# Tuning a minibinder against the lipoprotein Blc

The starting design is a 63-residue minibinder that rests several strands and a helix against Blc, an outer membrane lipoprotein from Neisseriaceae.

Target sequence: MIMRFSVKLAALSLGIVATTTQAAGPQTRPQTVAKVDIPRYMGTWYEQVRLPMRFQDDCVADVKAQYMLTEKQVVKITNSCRKKDGSIMSADAEVKKVGHSGSKLLISFLPKALNWVPVARSSYWILRLDENYQTALVGTPNRKYMWVLSRTPKLDEATLQSYIETAKQQGYDVSKLVHSVK

Starting binder: MKKYYLISQDGDRYELTEKQYNELKDYLLKKRPFIKIKKGKDLPLTFKFTHGMAIQLKEVEEE

Computed backbone of the complex, before any changes:
């Protein structure tokens, strides 16, 4: 006669640790474009809108940046604008790092000897770029700063609104946008 | 006693040594293409870079 003791052991329910499919959602960090061809990104970009910055400048027109790729594959940036007296104001920067996809840049405003300065670098993430490299949405990962850039001095309103909507969907506070002077 | 600060675009303060402050200030005063400066009693000094990026250097007399 077989002795039958049924011990009801509660099955260990393995909590599915699963959920690695729940990696950071779209609003955890802005999403950059999959790939940027850096040589094609070079040339002139005009600022159409931006998020506000702490310090004012004297620019009254022609706010633009020129991007140049050197033979050593270094991207140099010259920013310029026109002042009220008609003179040109300009400043130089350099890309210190290009991410593998070309969509995440690190820009420095100071020379190598001043690398100890904690805040002279800015992330430059390309969040949207059309197939003809005519319009770009750029932002910082912390969402404090963003720009809509175009190859033309003035971007058509429908395209501008589309890019602003992309920035909004990426979590930028588009209610604070400033339209750049022309 | 003087204290020296670097102020970021975001408004964060970083205390600098006098040597660090003077090294950065001397570079920025000599090398930058556009800058708005207040000198003498009207510190801080504001140094503008690109697309509205800027930093401030500030000297504060304490006690």
């Amino acid at each position: 006669m077989i002795m039958r003791f049924s011990v009801k052991l509660a099955a260990l329910s393995l909590g599915i640790v699963a959920t690695t499919t729940q990696a950071a959602g779209p609003q955890t960090r802005p999403q950059t474009v999959a790939k940027v061809d850096i040589p094609r990104y070079m040339g002139t970009w005009y600022e159409q809108v931006r998020l506000p910055m702490r310090f004012q400048d004297d620019c009254v027109a022609d706010v633009k940046a020129q991007y140049m790729l050197t033979e050593k594959q270094v991207v140099k940036i010259t920013n310029s604008c026109r002042k009220k007296d008609g003179s040109i104001m300009s400043a130089d920067a350099e890309v210190k790092k290009v991410g593998h996809s070309g969509s995440k840049l690190l820009i420095s405003f100071l020379p190598k000897a001043l690398n100890w300065v904690p805040v002279a670098r800015s992330s430059y993430w390309i969040l949207r770029l059309d197939e003809n490299y005519q319009t770009a949405l750029v932002g910082t990962p912390n969402r404090k700063y963003m720009w809509v850039l175009s190859r033309t001095p003035k971007l058509d309103e429908a395209t501008l609104q589309s890019y602003i909507e992309t920035a909004k969907q990426q979590g930028y506070d588009v209610s604070k946008l400033v339209h750049s002077v022309k | 006693m003087k204290k020296y600060y670097l102020i970021s675009q975001d408004g964060d303060r970083y205390e600098l040594t006098e040597k660090q402050y003077n090294e950065l200030k001397d570079y920025l005063l000599k090398k930058r293409p556009f800058i708005k400066i207040k000198k003498g009693k009207d510190l801080p000094l504001t140094f503008k870079f690109t697309h509205g990026m800027a930093i401030q250097l500030k000297e504060v007399e304490e006690e």

The binder's helix and first two strands meet a hydrophobic target loop running from Leu110 to Val119. Its fourth and fifth strands lie against target Phe55 and Phe109, while binder Asp10 and His51 make polar contacts from loops. Every structure and outcome here is a computer prediction, not a measurement. Each step mutates the baseline, meaning the best design so far.

## Step 1: Glu23 and Thr50

Aspartate in place of Glu23 and isoleucine in place of Thr50 are predicted to be harmless, and the baseline stays. Position 23 lets go of target Leu114. Isoleucine gives up threonine's hydrogen bond to target Asn79 but reaches Ile77, Ile107 and Tyr124, so gains and losses may cancel.

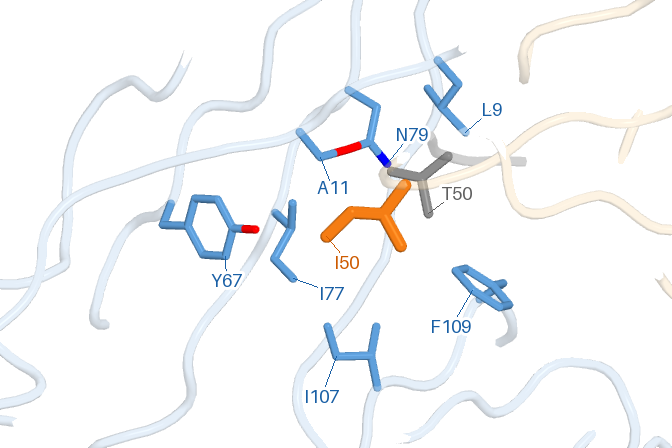
Isoleucine (orange) in place of Thr50 (gray), with target residues including Ile77, Asn79 and Phe109 in blue. Dashes in these pictures mark polar contacts in a single prediction; the text goes by what most predictions agree on, which may be fewer bonds.

## Step 2: Leu24

With methionine in place of Leu24, the modelled interface deteriorates, so leucine stays. Leucine nestles against target Leu110, Trp116 and Val117, whereas the mutant cannot be placed reliably. Both side chains are hydrophobic, which suggests that leucine's compact, branched shape matters.

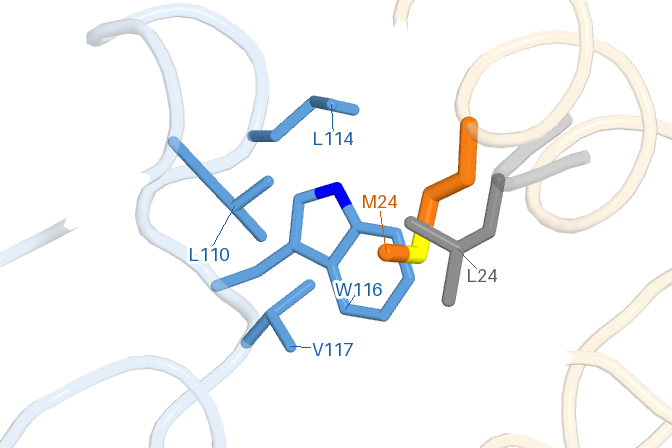
Methionine in place of Leu24, beside target Leu110, Trp116 and Val117.

## Step 3: Ser8 and Ala54

Leucine in place of Ser8 and valine in place of Ala54 are computed to be unfavorable and are dropped. The small originals touch target Val119 and Phe55, respectively. Extra bulk may crowd these spots, though the mutant's position is too uncertain to tell.

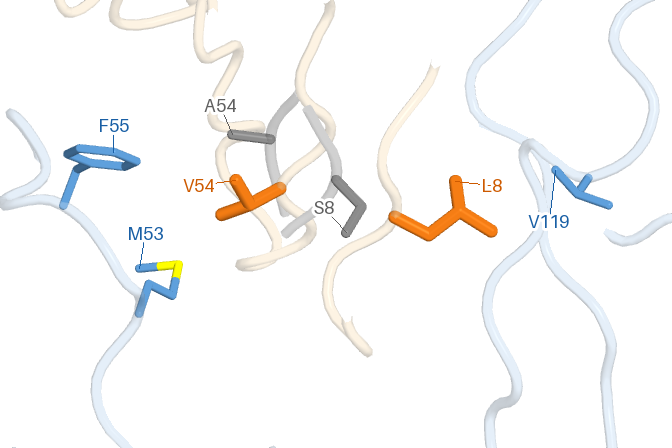
Leucine in place of Ser8 and valine in place of Ala54, near target Met53, Phe55 and Val119.

## Step 4: Gln9, Gln20 and Tyr27

Tryptophan in place of Gln9, tyrosine in place of Gln20 and valine in place of Tyr27 are predicted to be harmful. The originals, which stay, meet target Tyr145, Trp116 and the patch around Pro111, respectively. No dependable arrangement emerges, and any of the three mutations could be responsible.

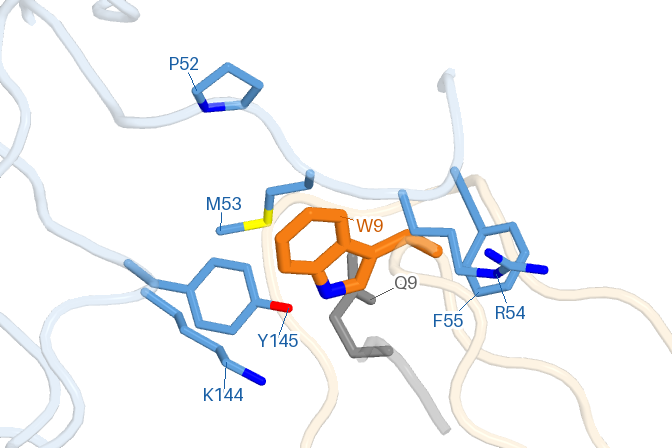
Tryptophan in place of Gln9, laid onto the earlier design's pose near target Met53, Arg54 and Tyr145.

## Step 5: Ile35 and Thr50

With lysine in place of Ile35 and glycine in place of Thr50, the modelled interface improves, giving a new baseline. Neither residue at position 35 makes a lasting target contact. Glycine loses threonine's hydrogen bond to target Asn79 and only grazes Asn79 and Ala91. These contacts do not explain the gain.

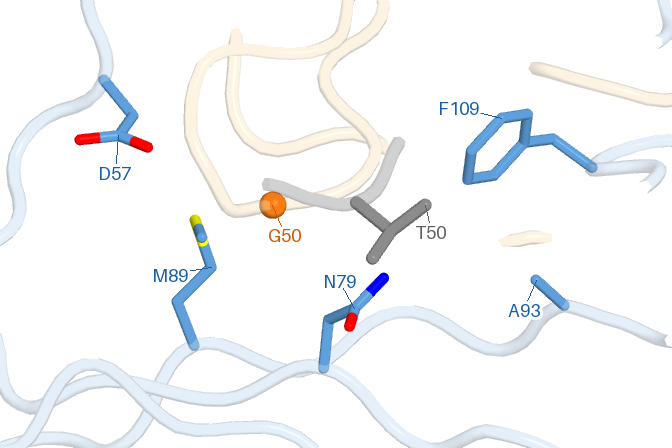
Glycine in place of Thr50, near target Asn79 and Phe109.

## Step 6: Asp10 and Leu24

Tyrosine in place of Asp10 and phenylalanine in place of Leu24 are computed to be strongly unfavorable and are discarded. The mutant has no clear placement. Tyrosine lacks the charge for aspartate's salt bridge to target Lys144, and phenylalanine may fit poorly among target Leu110, Trp116 and Val117.

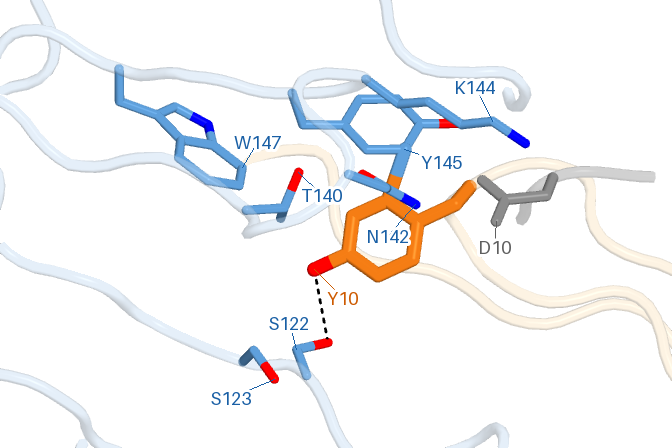
Tyrosine in place of Asp10, near target Asn142, Lys144 and Tyr145.

## Step 7: His51 and Met53

Serine in place of His51 and tyrosine in place of binder Met53 are computed to be neutral, so the baseline holds. Serine loses histidine's hydrogen bonds to target Glu47 and Asn79. Tyrosine may compensate by staying against target Phe109, reaching Ser122 and hydrogen bonding to the Val119 backbone.

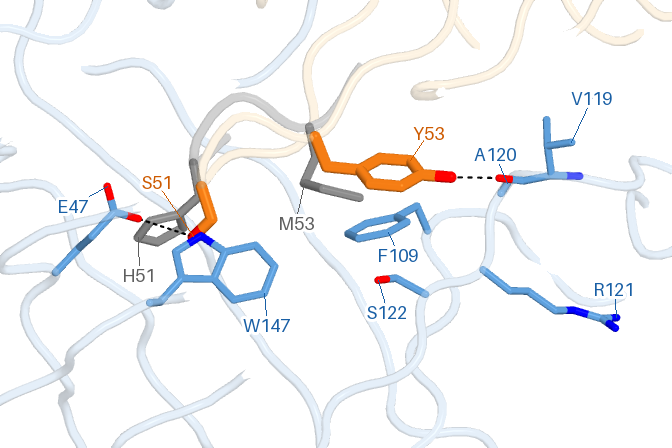
Serine in place of His51 and tyrosine in place of Met53, near target Glu47, Phe109, Val119 and Ser122.

## Step 8: Asp10 and Gly11

With serine in place of Asp10 and glutamate in place of Gly11, the modelled interface deteriorates, and neither is kept. Glycine only brushes target Arg54, and the mutant's uncertain placement leaves glutamate's partners unknown. Losing aspartate's bonds to target Lys144 and Tyr145 could matter, as could losing glycine's backbone freedom.

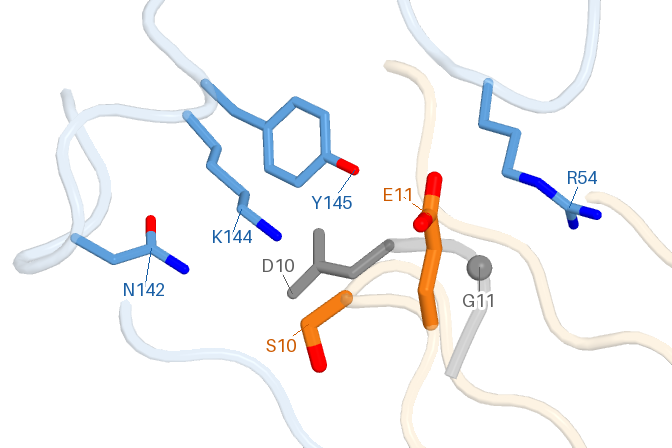
Serine in place of Asp10 and glutamate in place of Gly11, near target Arg54, Lys144 and Tyr145.

## Step 9: Tyr27 and Phe49

Arginine in place of Tyr27 and leucine in place of Phe49 are predicted to be harmful and are set aside. Tyrosine covers target Leu110, Pro111 and Leu114, while phenylalanine meets target Phe109. Lost aromatic packing is a plausible cause, but the mutant yields no trustworthy complex to inspect.

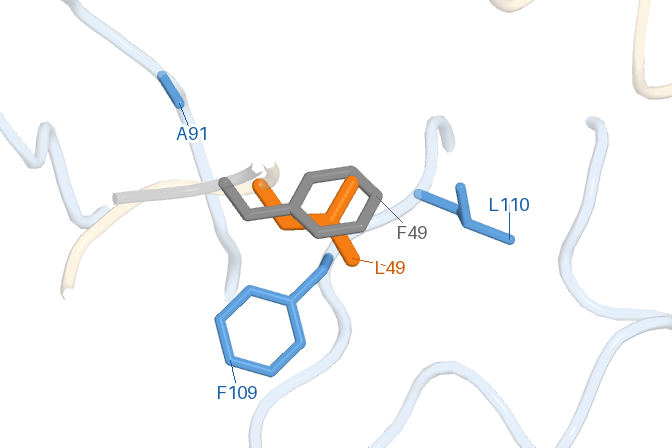
Leucine in place of Phe49, near target Ala91, Phe109 and Leu110.

## Step 10: Leu16, Asp26 and Lys48

Phenylalanine in place of Leu16, asparagine in place of Asp26 and tyrosine in place of Lys48 are predicted to be helpful, and all join the baseline. Where leucine skims target Trp116, phenylalanine presses against both Trp116 and Pro118, rings that suit an aromatic partner. Tyrosine trades lysine's salt bridge with target Asp58 for packing against Met89, and position 26 stays off the interface.

Elsewhere, binder Arg32 gains hydrogen bonds to the target backbone, while some contacts lapse, including binder Asp10's salt bridge. No single mutation can take the credit.

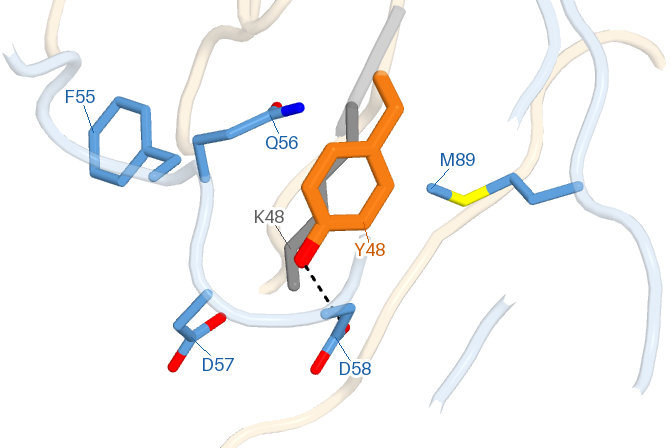
Tyrosine in place of Lys48, near target Gln56, Asp57, Asp58 and Met89.

## Step 11: Ile7 and Gly52

Threonine in place of Ile7 and tyrosine in place of Gly52 are predicted to be harmless but are not adopted. Position 7 touches target Phe55 either way. Tyrosine adds packing against target Phe109 and Trp147, perhaps offset as binder His51 shifts from target Glu47 and Asn79 to Arg50 and Asp57.

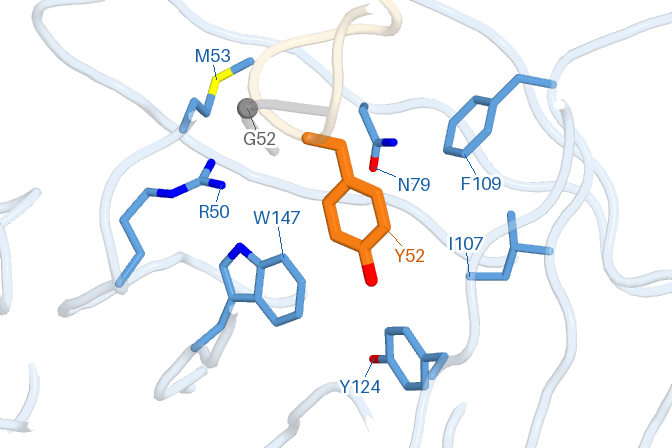
Tyrosine in place of Gly52, near target Met53, Phe109 and Trp147.

## Step 12: Glu23, Tyr27 and Met53

With leucine in place of Glu23, glutamine in place of Tyr27 and phenylalanine in place of binder Met53, the modelled interface fares about the same, and the baseline stands. Position 23 moves from target Leu114 to Trp116, and position 53 from target Met53 and Trp147 to Phe109 and Ala120. Glutamine retains only target Leu114, so a ring at position 27 seems dispensable in this combination.

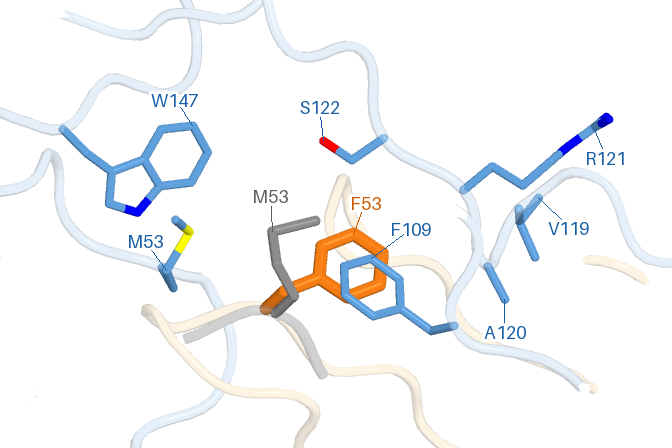
Phenylalanine in place of binder Met53, near target Phe109, Ala120 and Trp147.

## Step 13: Glu23 and His51

Isoleucine in place of Glu23 and asparagine in place of His51 are computed to be favorable and are carried forward. Isoleucine only brushes target Leu114 and Trp116, but removing a charge beside them may help. Asparagine preserves hydrogen bonds to target Asn79 and, through its backbone, Trp147. Binder Gln9 also gains a backbone hydrogen bond to target Arg54.

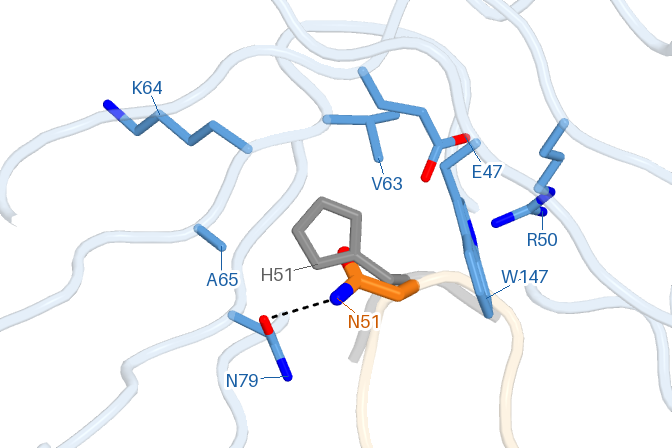
Asparagine in place of His51, near target Glu47, Asn79 and Trp147.

## Step 14: Lys35 and Phe49

With leucine in place of Lys35 and valine in place of Phe49, the modelled interface deteriorates sharply, so both are dropped. Lysine by now forms a salt bridge with target Asp58, whereas leucine merely rests against Asp57. Valine still touches target Phe109 but loses the backbone hydrogen bond to Asn79. Either loss could contribute.

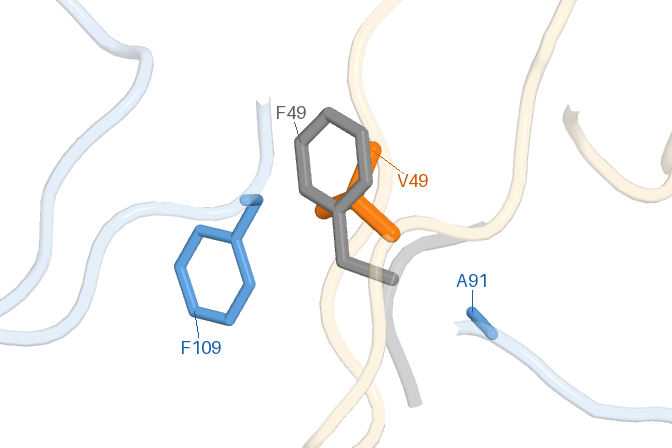
Valine in place of Phe49, beside target Ala91 and Phe109.

## Step 15: Phe16 and Gln56

Proline in place of Phe16 and histidine in place of binder Gln56 are predicted to be very harmful, leaving the baseline unchanged. Histidine maintains the contact with target Phe55, but proline loses Pro118 and scarcely reaches Trp116. Lacking a backbone amide hydrogen, proline may also disturb its strand.

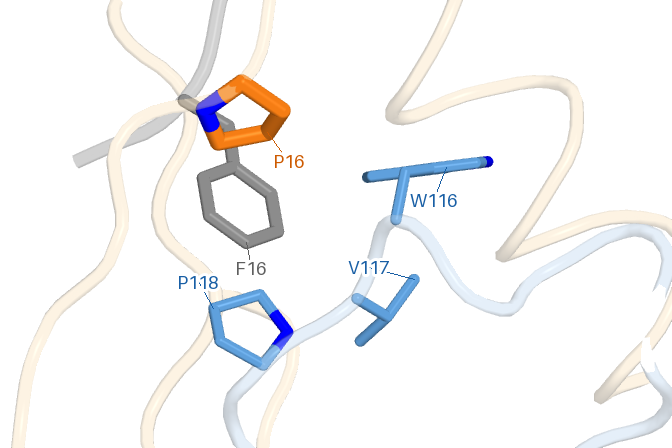
Proline in place of Phe16, near target Trp116, Val117 and Pro118.

## Step 16: Gln9, Tyr14 and Gln20

Leucine in place of Gln9, phenylalanine in place of Tyr14 and glutamate in place of Gln20 are computed to be highly unfavorable and are rejected. In the baseline, Gln9's backbone hydrogen bonds to target Arg54 and Tyr145, Tyr14 covers target Pro118 and Val119, and Gln20 meets target Trp116. The mutant settles nowhere convincingly, so the cause is unresolved.

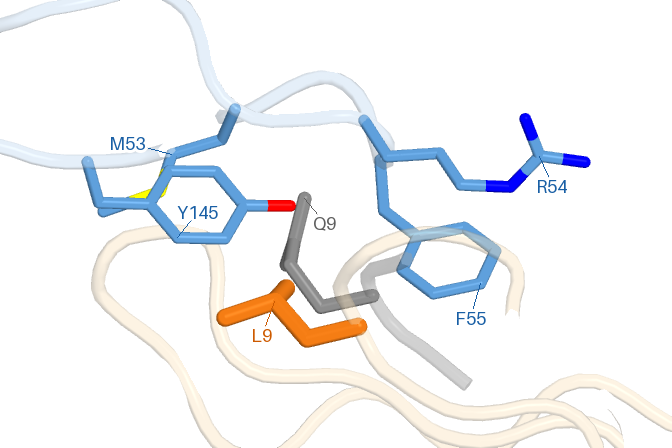
Leucine in place of Gln9, near target Met53, Arg54 and Tyr145.

## Step 17: Phe34

With tyrosine in place of Phe34, the modelled interface improves, and this becomes the baseline. Neither ring touches the target consistently, and elsewhere binder Gln9 loses contact with target Met53. The contacts do not reveal why the added hydroxyl helps.

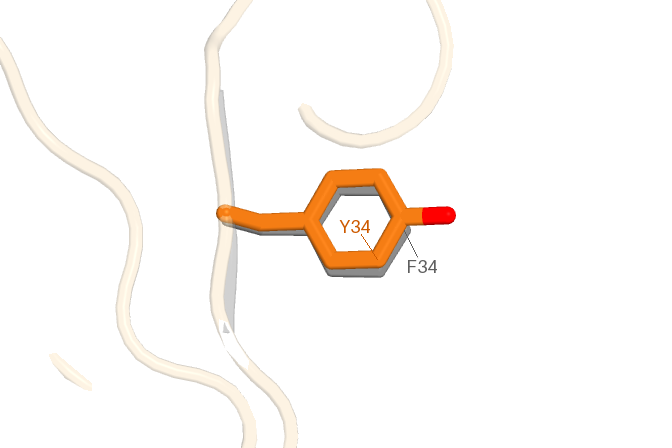
Tyrosine in place of Phe34, with no target residue close enough to draw.

## What Blc wants from a binder

The best design combines steps 5, 10, 13 and 17. It is predicted to be far better than the start, with a confidently modelled interface.

Final binder: MKKYYLISQDGDRYEFTEKQYNILKNYLLKKRPYKKIKKGKDLPLTFYFGNGMAIQLKEVEEE

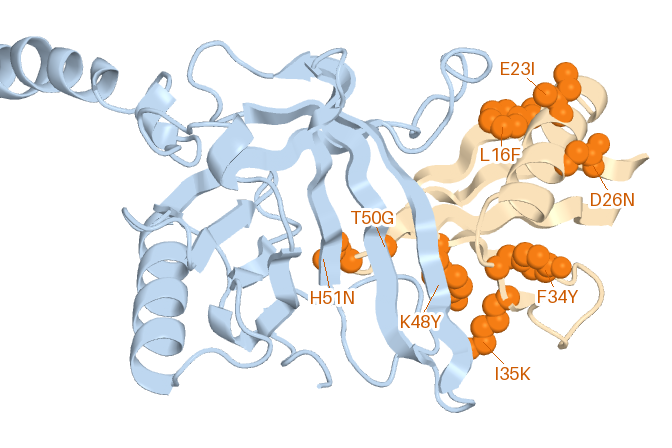
The final complex, with the target pale blue, the binder pale orange and side chains that differ from the start as orange spheres.

The predictions favor well-fitted hydrophobic cover for the target loop from Leu110 to Val119, supplied by binder Tyr14, Phe16, Leu24 and Tyr27. Leu24 has the most direct support, since even methionine fares worse. They also favor designs with aromatic binder residues at 48 and 49, facing target Met89 and Phe109, and small ones at 8 and 54, facing target Val119 and Phe55.

Among polar contacts, the favored design pairs binder Asp10 with target Lys144 and binder Lys35 with target Asp58. Binder Gln9, Arg32 and Asn51 add hydrogen bonds. Its Tyr34 and Gly50 have no evident contact role, and positions 23 and 53 accept several side chains.

The predictions discourage enlarging binder positions 8 and 54, making position 9 hydrophobic, removing the charge at 10 or 35, putting proline at 16 and giving up the ring at 49. Each of these cautions comes from mutations made in combination, so they are tentative for any one position.